The target is the flagellar protein FliJ.

Target sequence: MKYTQKQIDKFNRQKYITELEKISKNLFRMLRDENVCSQSFMVKFEELKKKFDTKEVVQLDSEYHQELKVYIERLYTQTCAVELFSDKALNDIRDAEMSNLNRLQKLKNATSYKKDKHKSKHKHEDWG

Starting binder sequence: SEEEELDEEDKKILKEVREFIIKAYYGYRQPKIDIKKMKEYIKYLNKLADKVKEIKSERVKKFLINLIENAKESIKSRIKIEKKKEEAKKQ

The two are predicted to dock like this:
């Protein structure tokens, strides 16, 4: 056993956040791609959700990640409506959610969560 | 539209299942769960599966059974994770 419980917990936290970002990114891409039909969207969403559900749930400190969780949950509740299997229903969701997607992008850019995940490579202050 | 395929009893079952699937989803997605409450959700999902068997539309029946089974699998996974965390904290 090379890992302590503390190291395992930290690893599991990082994995949960990584998977949260992955499911969000994939869902956003599909919502913006008008060629993705409702059937393909649902199949992919269930696959992503199944994998995500196997991850240990953690407290989220970042407002960005808290908002991603809320957004995914709302999308899932909208897609559970069996009477809305149509591409029209998916397009209605796209129309309603486009401003939300833009808001989430601005929130991502405004948070400092990236400082721990990525070392700054292109920050102008690094020049001098 | 698709709603016109269902009689009033089938619509009632559909609504009950959908509402509980959403409730269960929010329940098992919490950072901390109550294991006893989650086991009660599984028992209720089993009862819903029995009601769904009475639905006349095969397409809707299969859809709802799949949602119920996926919810049960997710709840069981969450219970296992929570039990493992509780055991790890006992030193």
């Amino acid at each position: 056993m090379k890992y302590t419980q503390k190291q395992i917990d930290k690893f599991n936290r990082q994995k949960y956040i990584t998977e949260l970002e992955k499911i969000s990114k994939n869902l956003f891409r599909m919502l913006r791609d008008e060629n993705v039909c409702s059937q393909s969207f649902m199949v992919k969403f269930e696959e992503l959700k199944k994998k995500f559900d196997t991850k240990e749930v953690v407290q989220l400190d970042s407002e960005y990640h808290q908002e991603l969780k809320v957004y995914i949950e709302r999308l899932y509740t909208q897609t559970c409506a069996v009477e809305l299997f149509s591409d029209k229903a998916l397009n209605d969701i796209r129309d309603a959610e486009m401003s939300n997607l833009n808001r989430l992008q601005k929130l991502k850019n405004a948070t400092s969560y990236k400082k721990d995940k990525h070392k700054s490579k292109h920050k102008h202050e690094d020049w001098g | 539209s698709e709603e016109e395929e269902l009689d009033e009893e089938d619509k009632k079952i559909l609504k009950e299942v959908r509402e509980f699937i959403i409730k269960a989803y929010y329940g098992y997605r919490q950072p901390k769960i109550d294991i006893k409450k989650m086991k009660e959700y599984i028992k209720y999902l089993n009862k819903l599966a029995d009601k769904v068997k009475e639905i006349k539309s095969e397409r809707v029946k299969k859809f709802l059974i799949n949602l119920i089974e996926n919810a049960k699998e997710s709840i069981k996974s969450r219970i296992k994770i929570e039990k493992k965390k509780e055991e790890a904290k006992k030193q």

All structures and binding effects described here are computed predictions, not measurements.

The first mutant changes binder tyrosine 25 to arginine and is predicted to be deleterious. Tyr25, in helix 1, rests against target Lys49, Glu73 and Tyr76. The mutant cannot be placed reliably on the target, but the result suggests that this patch prefers a broad aromatic ring to a flexible, charged side chain. The starting design remains the parent, the best design so far and the basis for the next mutant.

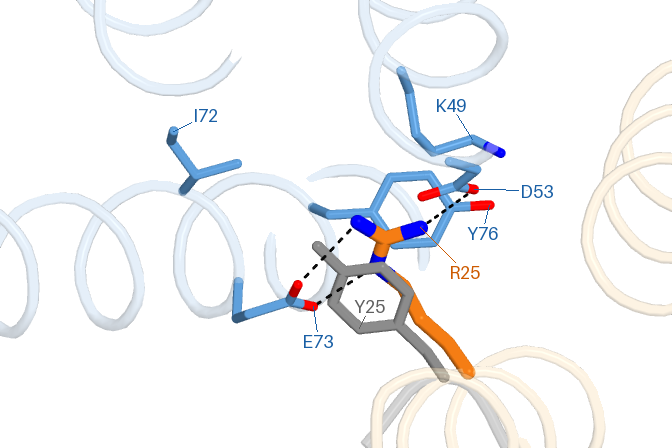
Tyrosine 25 (gray) to arginine (orange), with target Lys49, Glu73 and Tyr76 in blue. Throughout, dashed lines are the polar contacts of just the one model drawn; some don't hold up in repeat predictions, and the text doesn't count them.

Changing arginine 29 to tyrosine has a strongly negative predicted effect. From the loop after helix 1, Arg29 hydrogen-bonds to target Tyr16, lies against Phe52 and forms a salt bridge with Asp53. The model finds no dependable arrangement for the mutant, perhaps because a rigid ring cannot reach the same polar partners. Arg29 stays.

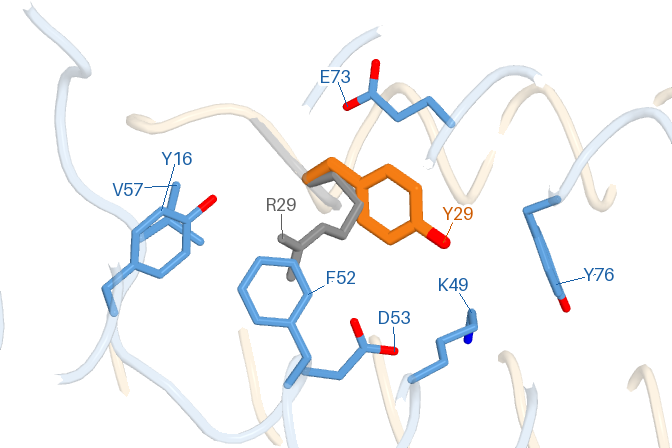
Arginine 29 to tyrosine, overlaid on the parent's pose, with target Tyr16, Phe52 and Asp53.

Leucine 67 to lysine makes the design far more likely to bind, by the model. Leu67, in helix 3, only grazes target Glu46, Tyr76 and Cys80. Lysine forms a salt bridge with Glu46, hydrogen-bonds to Thr79 and sits against Cys80, while binder Ile21 gains contact with target Tyr76. A long side chain with a positive tip appears to use polar partners that leucine cannot. This mutant becomes the parent.

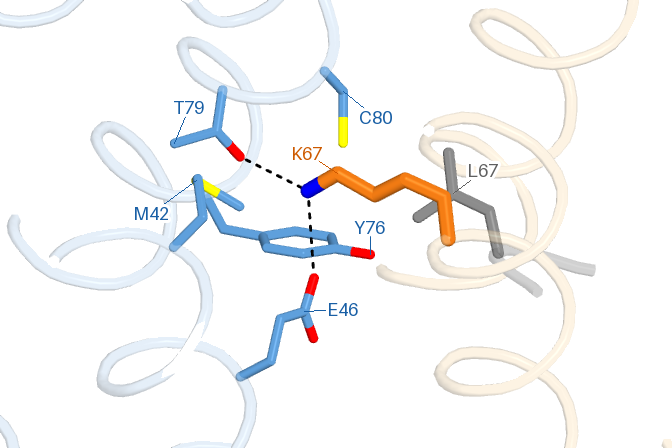
Leucine 67 to lysine, with target Glu46, Thr79 and Cys80.

Isoleucine 22 to histidine is predicted to be strongly deleterious and is not kept. Ile22, in helix 1, fits against target Thr77 and Cys80, and the mutant complex is too uncertain to read. A polar ring is probably a poor substitute for branched hydrocarbon here.

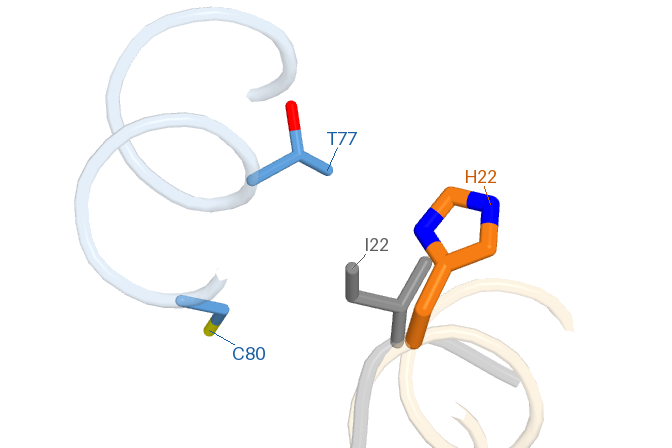
Isoleucine 22 to histidine, overlaid on the parent's pose, with target Thr77 and Cys80.

For phenylalanine 63 to alanine, the predicted effect is negative. The ring of Phe63 reaches from helix 3 to the target's loop residues Leu84 and Phe85, whereas alanine holds no lasting contact. Further along the helix, binder Lys67 loses its hydrogen bond to target Thr79, and binder Asn70 and Ser74 also lose contacts. The hydrophobic ring may therefore help seat the whole helix, and it is retained.

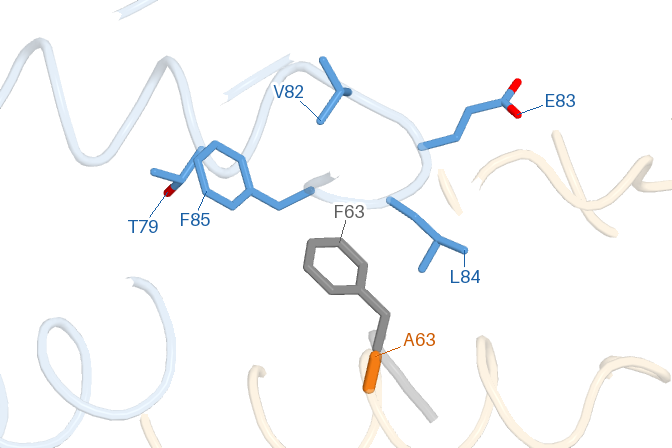
Phenylalanine 63 to alanine, with target Leu84 and Phe85.

Arginine 29 to glutamine is predicted to be beneficial. Glutamine keeps the hydrogen bond to target Tyr16, replaces the Asp53 salt bridge with a hydrogen bond, and bonds through its own backbone to target Lys69. The contact with target Phe52 goes, as do some made by binder Tyr26, Asn70 and Ser74. The site seems to need well-placed hydrogen bonds more than a positive charge. Gln29 is carried forward.

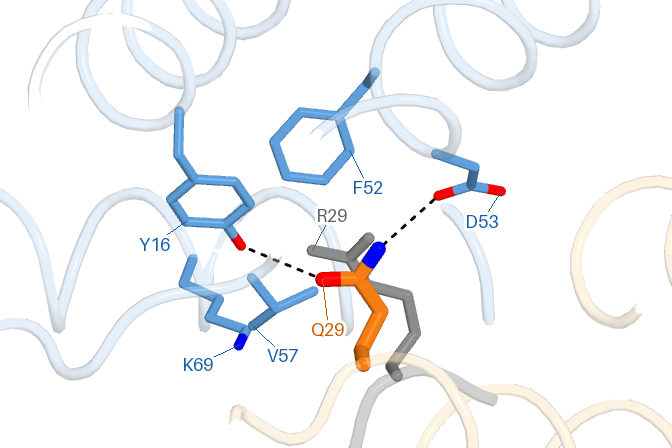
Arginine 29 to glutamine, with target Tyr16, Asp53 and Lys69.

With serine 74 changed to valine, the model finds binding much less likely. Ser74, in helix 3, touches target Asp53 and hydrogen-bonds to it. Valine presses against target Lys50 and Asp53 but has no hydroxyl to offer, and binder Lys67 loses its bond to target Thr79. Covering charged groups with a nonpolar side chain is a plausible cost. The parent keeps Ser74.

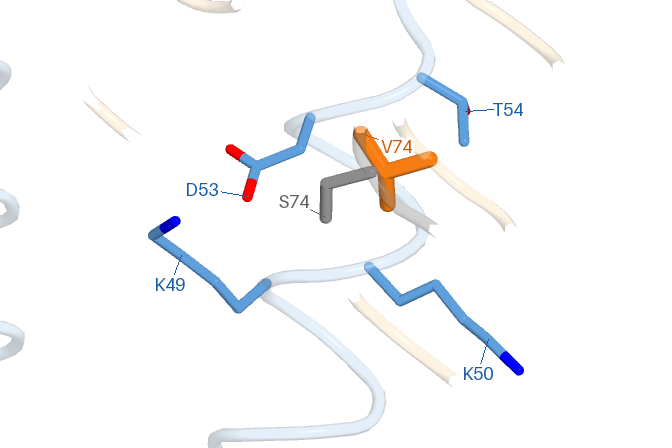
Serine 74 to valine, with target Lys50 and Asp53.

The change of arginine 78 to glutamine has a positive predicted effect. Arg78, in helix 3, leans on target Val57, while glutamine hydrogen-bonds to the target backbone at Asp53 and Lys55. Binder Tyr28 and Gln29 also gain hydrogen bonds, to target Asp53 and Lys69 respectively, though binder Ile81 leaves target Thr54. An amide can both donate and accept, which probably suits backbone groups exposed where the target's helix turns into a loop. This is the new parent.

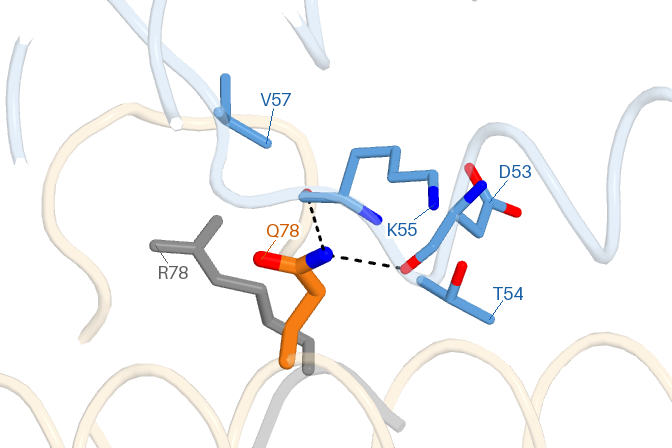
Arginine 78 to glutamine, with target Asp53, Lys55 and Val57.

Isoleucine 55 to valine is predicted to be neutral, and the parent stands. Neither side chain makes a persistent target contact from this binder loop, so the lost carbon presumably matters little.

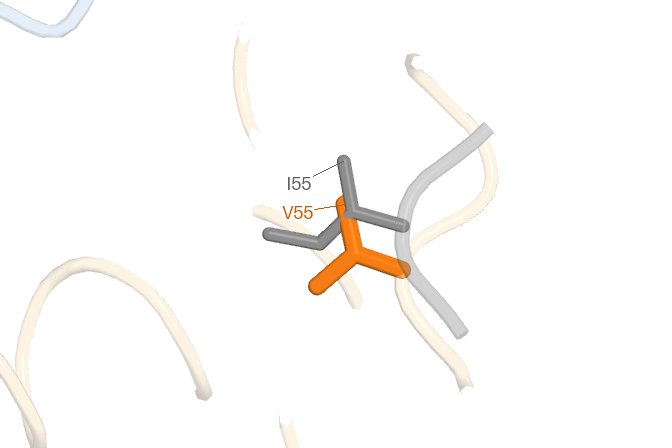
Isoleucine 55 to valine, with no target residue near enough to draw.

Changing lysine 67 to glutamate leaves the design far less likely to bind, by the model. Lys67 engages target Glu46, Thr79 and Cys80, and the mutant has no trustworthy placement. Repulsion from Glu46 is the likely cause, consistent with the order at this position: positive lysine, then neutral leucine, with negative glutamate unable to settle. Lys67 stays.

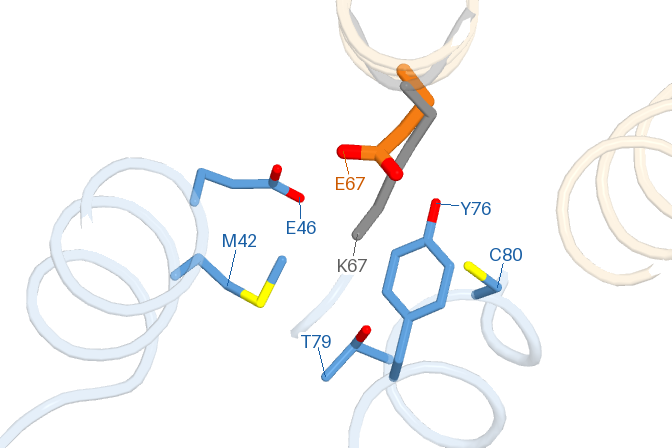
Lysine 67 to glutamate, overlaid on the parent's pose, with target Glu46, Thr79 and Cys80.

Leucine 14 to alanine has essentially no predicted effect and is not adopted. Leu14, in helix 1, lies against target Glu83, which alanine hardly reaches. Binder Leu6 also loses Glu83 and binder Lys85 loses its salt bridge to target Glu56, while binder Pro31 gains contact with target Gln59. The lost contacts appear to contribute little.

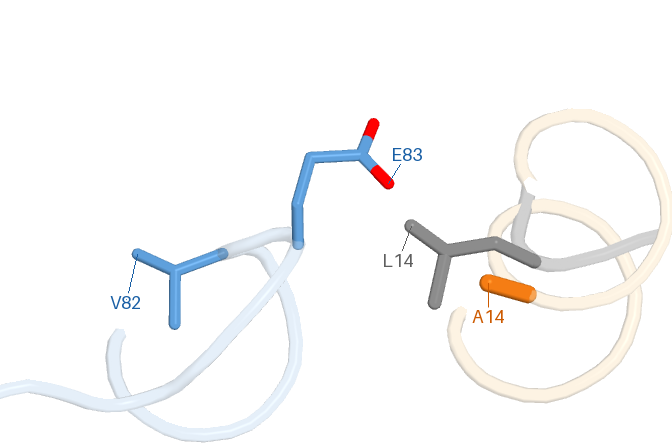
Leucine 14 to alanine, with target Val82 and Glu83.

The predicted effect of glutamine 29 to leucine is strongly negative. In the parent, Gln29 hydrogen-bonds to target Tyr16, Asp53 and Lys69 and touches Phe52. Leucine retains only the backbone bond to Lys69. Together with the arginine and tyrosine results, this points to a need for a flexible side chain with a polar tip. Gln29 is retained.

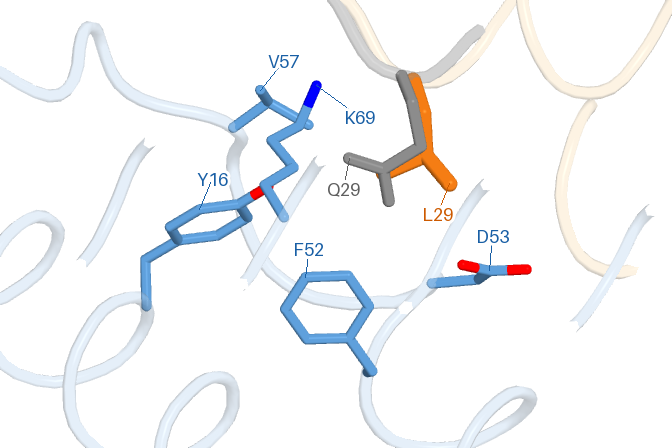
Glutamine 29 to leucine, with target Tyr16, Phe52, Asp53 and Lys69.

Lysine 15 to arginine is neutral in the prediction, so the parent is unchanged. The change preserves the charge at this helix 1 position, and neither residue engages the target consistently.

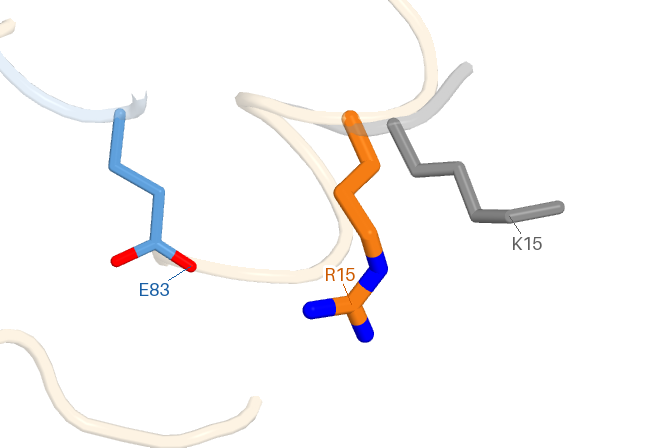
Lysine 15 to arginine, with target Glu83.

With asparagine 70 changed to alanine, the model finds binding about as likely as before. Asn70, in helix 3, hydrogen-bonds to target Lys50, and alanine makes no stable contact. Water may readily replace such a bond to a flexible lysine. The change is not carried forward.

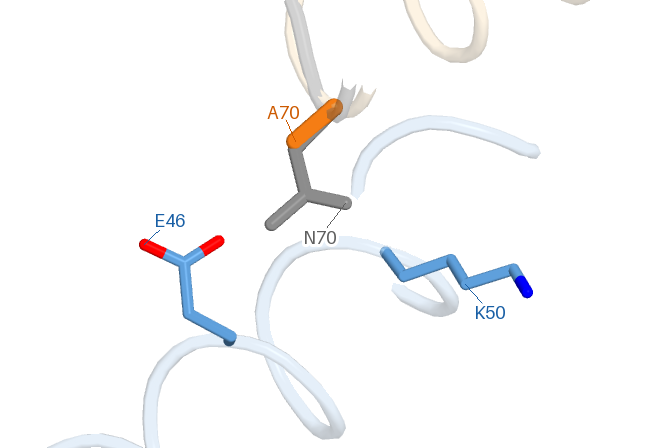
Asparagine 70 to alanine, with target Glu46 and Lys50.

Arginine 18 to alanine is predicted to be neutral. Arg18, in helix 1, covers target Cys80 and Ala81 and hydrogen-bonds to the Ala81 backbone. Alanine keeps only the Cys80 contact, which suggests that the outer part of the arginine adds little. The parent stands.

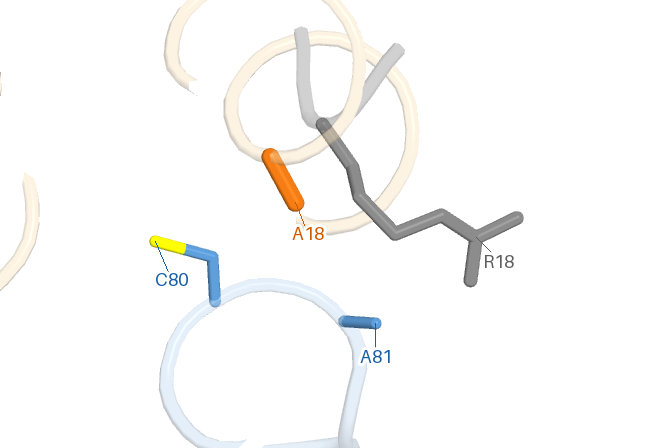
Arginine 18 to alanine, with target Cys80 and Ala81.

Serine 74 to valine, now in the parent carrying Gln78, is predicted to be strongly deleterious. Valine again trades the hydrogen bond to target Asp53 for packing against Lys50 and Asp53. The shifts elsewhere differ from those in the earlier mutant, which strengthens the case that the cost arises at position 74 itself. Ser74 stays.

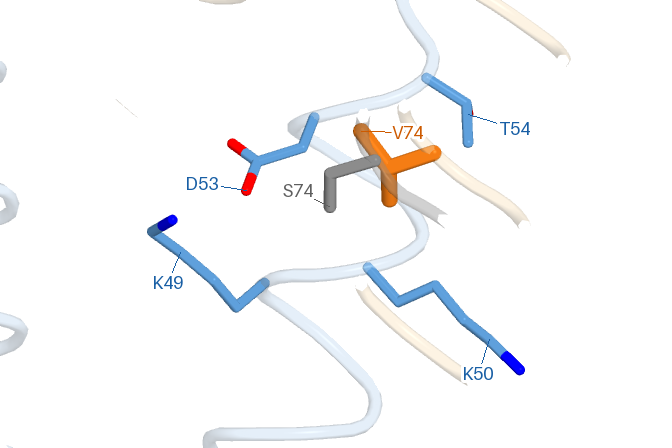
Serine 74 to valine, with target Lys49, Lys50, Asp53 and Thr54.

Proline 31 to alanine has a large negative predicted effect and is not kept. Pro31, in the loop after helix 1, nestles against target Val57 and Val58, and alanine holds neither. Binder Tyr26 also loses target Glu73, among other shifts. The proline ring may both supply nonpolar surface and stiffen the loop that carries Gln29.

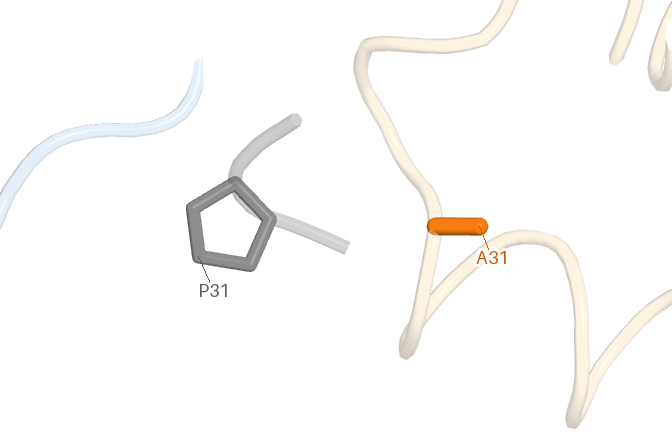
Proline 31 to alanine, with the parent overlaid on the mutant's pose and no target residue near enough to draw.

Changing arginine 59 to glutamine makes little predicted difference. Arg59, in helix 3, only brushes target Leu84. Glutamine sits more closely against it, but the added contact brings no evident gain, and the parent is kept.

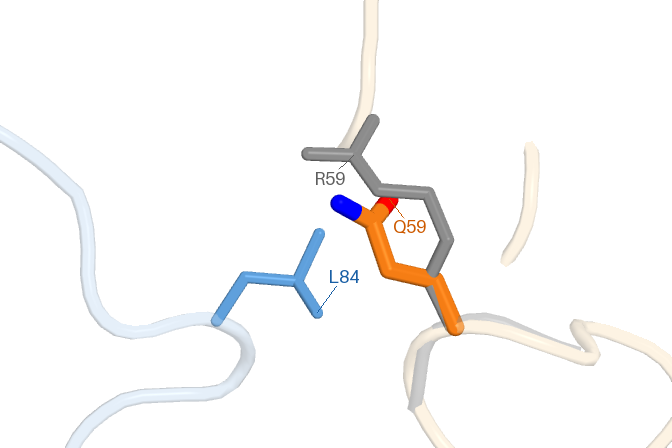
Arginine 59 to glutamine, with target Leu84.

Arginine 59 to valine is predicted to be neutral and is not adopted. Like arginine, valine only skims target Leu84. Charged, polar and nonpolar residues fare alike, so the position is probably peripheral.

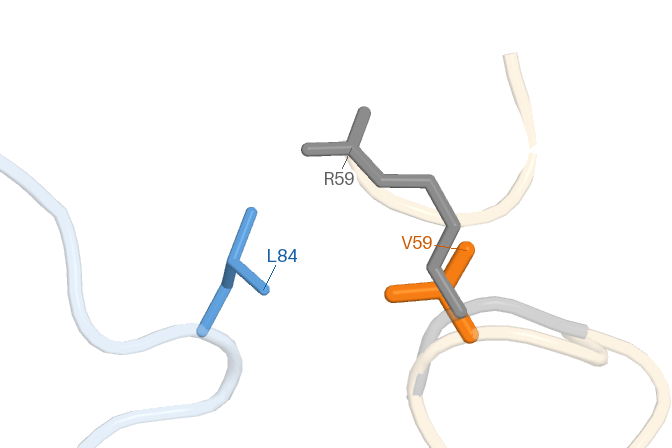
Arginine 59 to valine, with target Leu84.

The best design overall combines leucine 67 to lysine, arginine 29 to glutamine and arginine 78 to glutamine. By the model, it is far more likely to bind than the starting design, and its interface is predicted with confidence.

Final binder sequence: SEEEELDEEDKKILKEVREFIIKAYYGYQQPKIDIKKMKEYIKYLNKLADKVKEIKSERVKKFLINKIENAKESIKSQIKIEKKKEEAKKQ

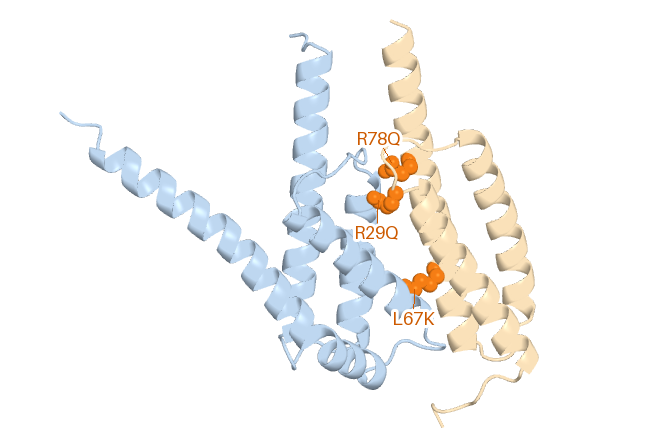
The final complex, with the target pale blue, the binder pale orange and the side chains that differ from the start as orange spheres.

The predictions favor a binder that surrounds target Asp53 with hydrogen-bonding groups: a flexible amide at binder position 29, a small hydroxyl at 74 and an amide at 78 that reaches the target backbone. They also favor a long, positive side chain at 67, facing target Glu46. Around these polar contacts, they prefer aromatic rings at 25 (against target Lys49, Glu73 and Tyr76) and 63 (against target Leu84 and Phe85), a branched nonpolar residue at 22 beside target Thr77, and proline at 31 against target Val57 and Val58.

Binder positions 14, 15, 18, 55, 59 and 70 tolerate the single changes tried. The changes to avoid, according to the model, are leucine or tyrosine at 29, valine at 74, a negative charge at 67, histidine at 22, arginine at 25, and trimming Pro31 or Phe63 to alanine.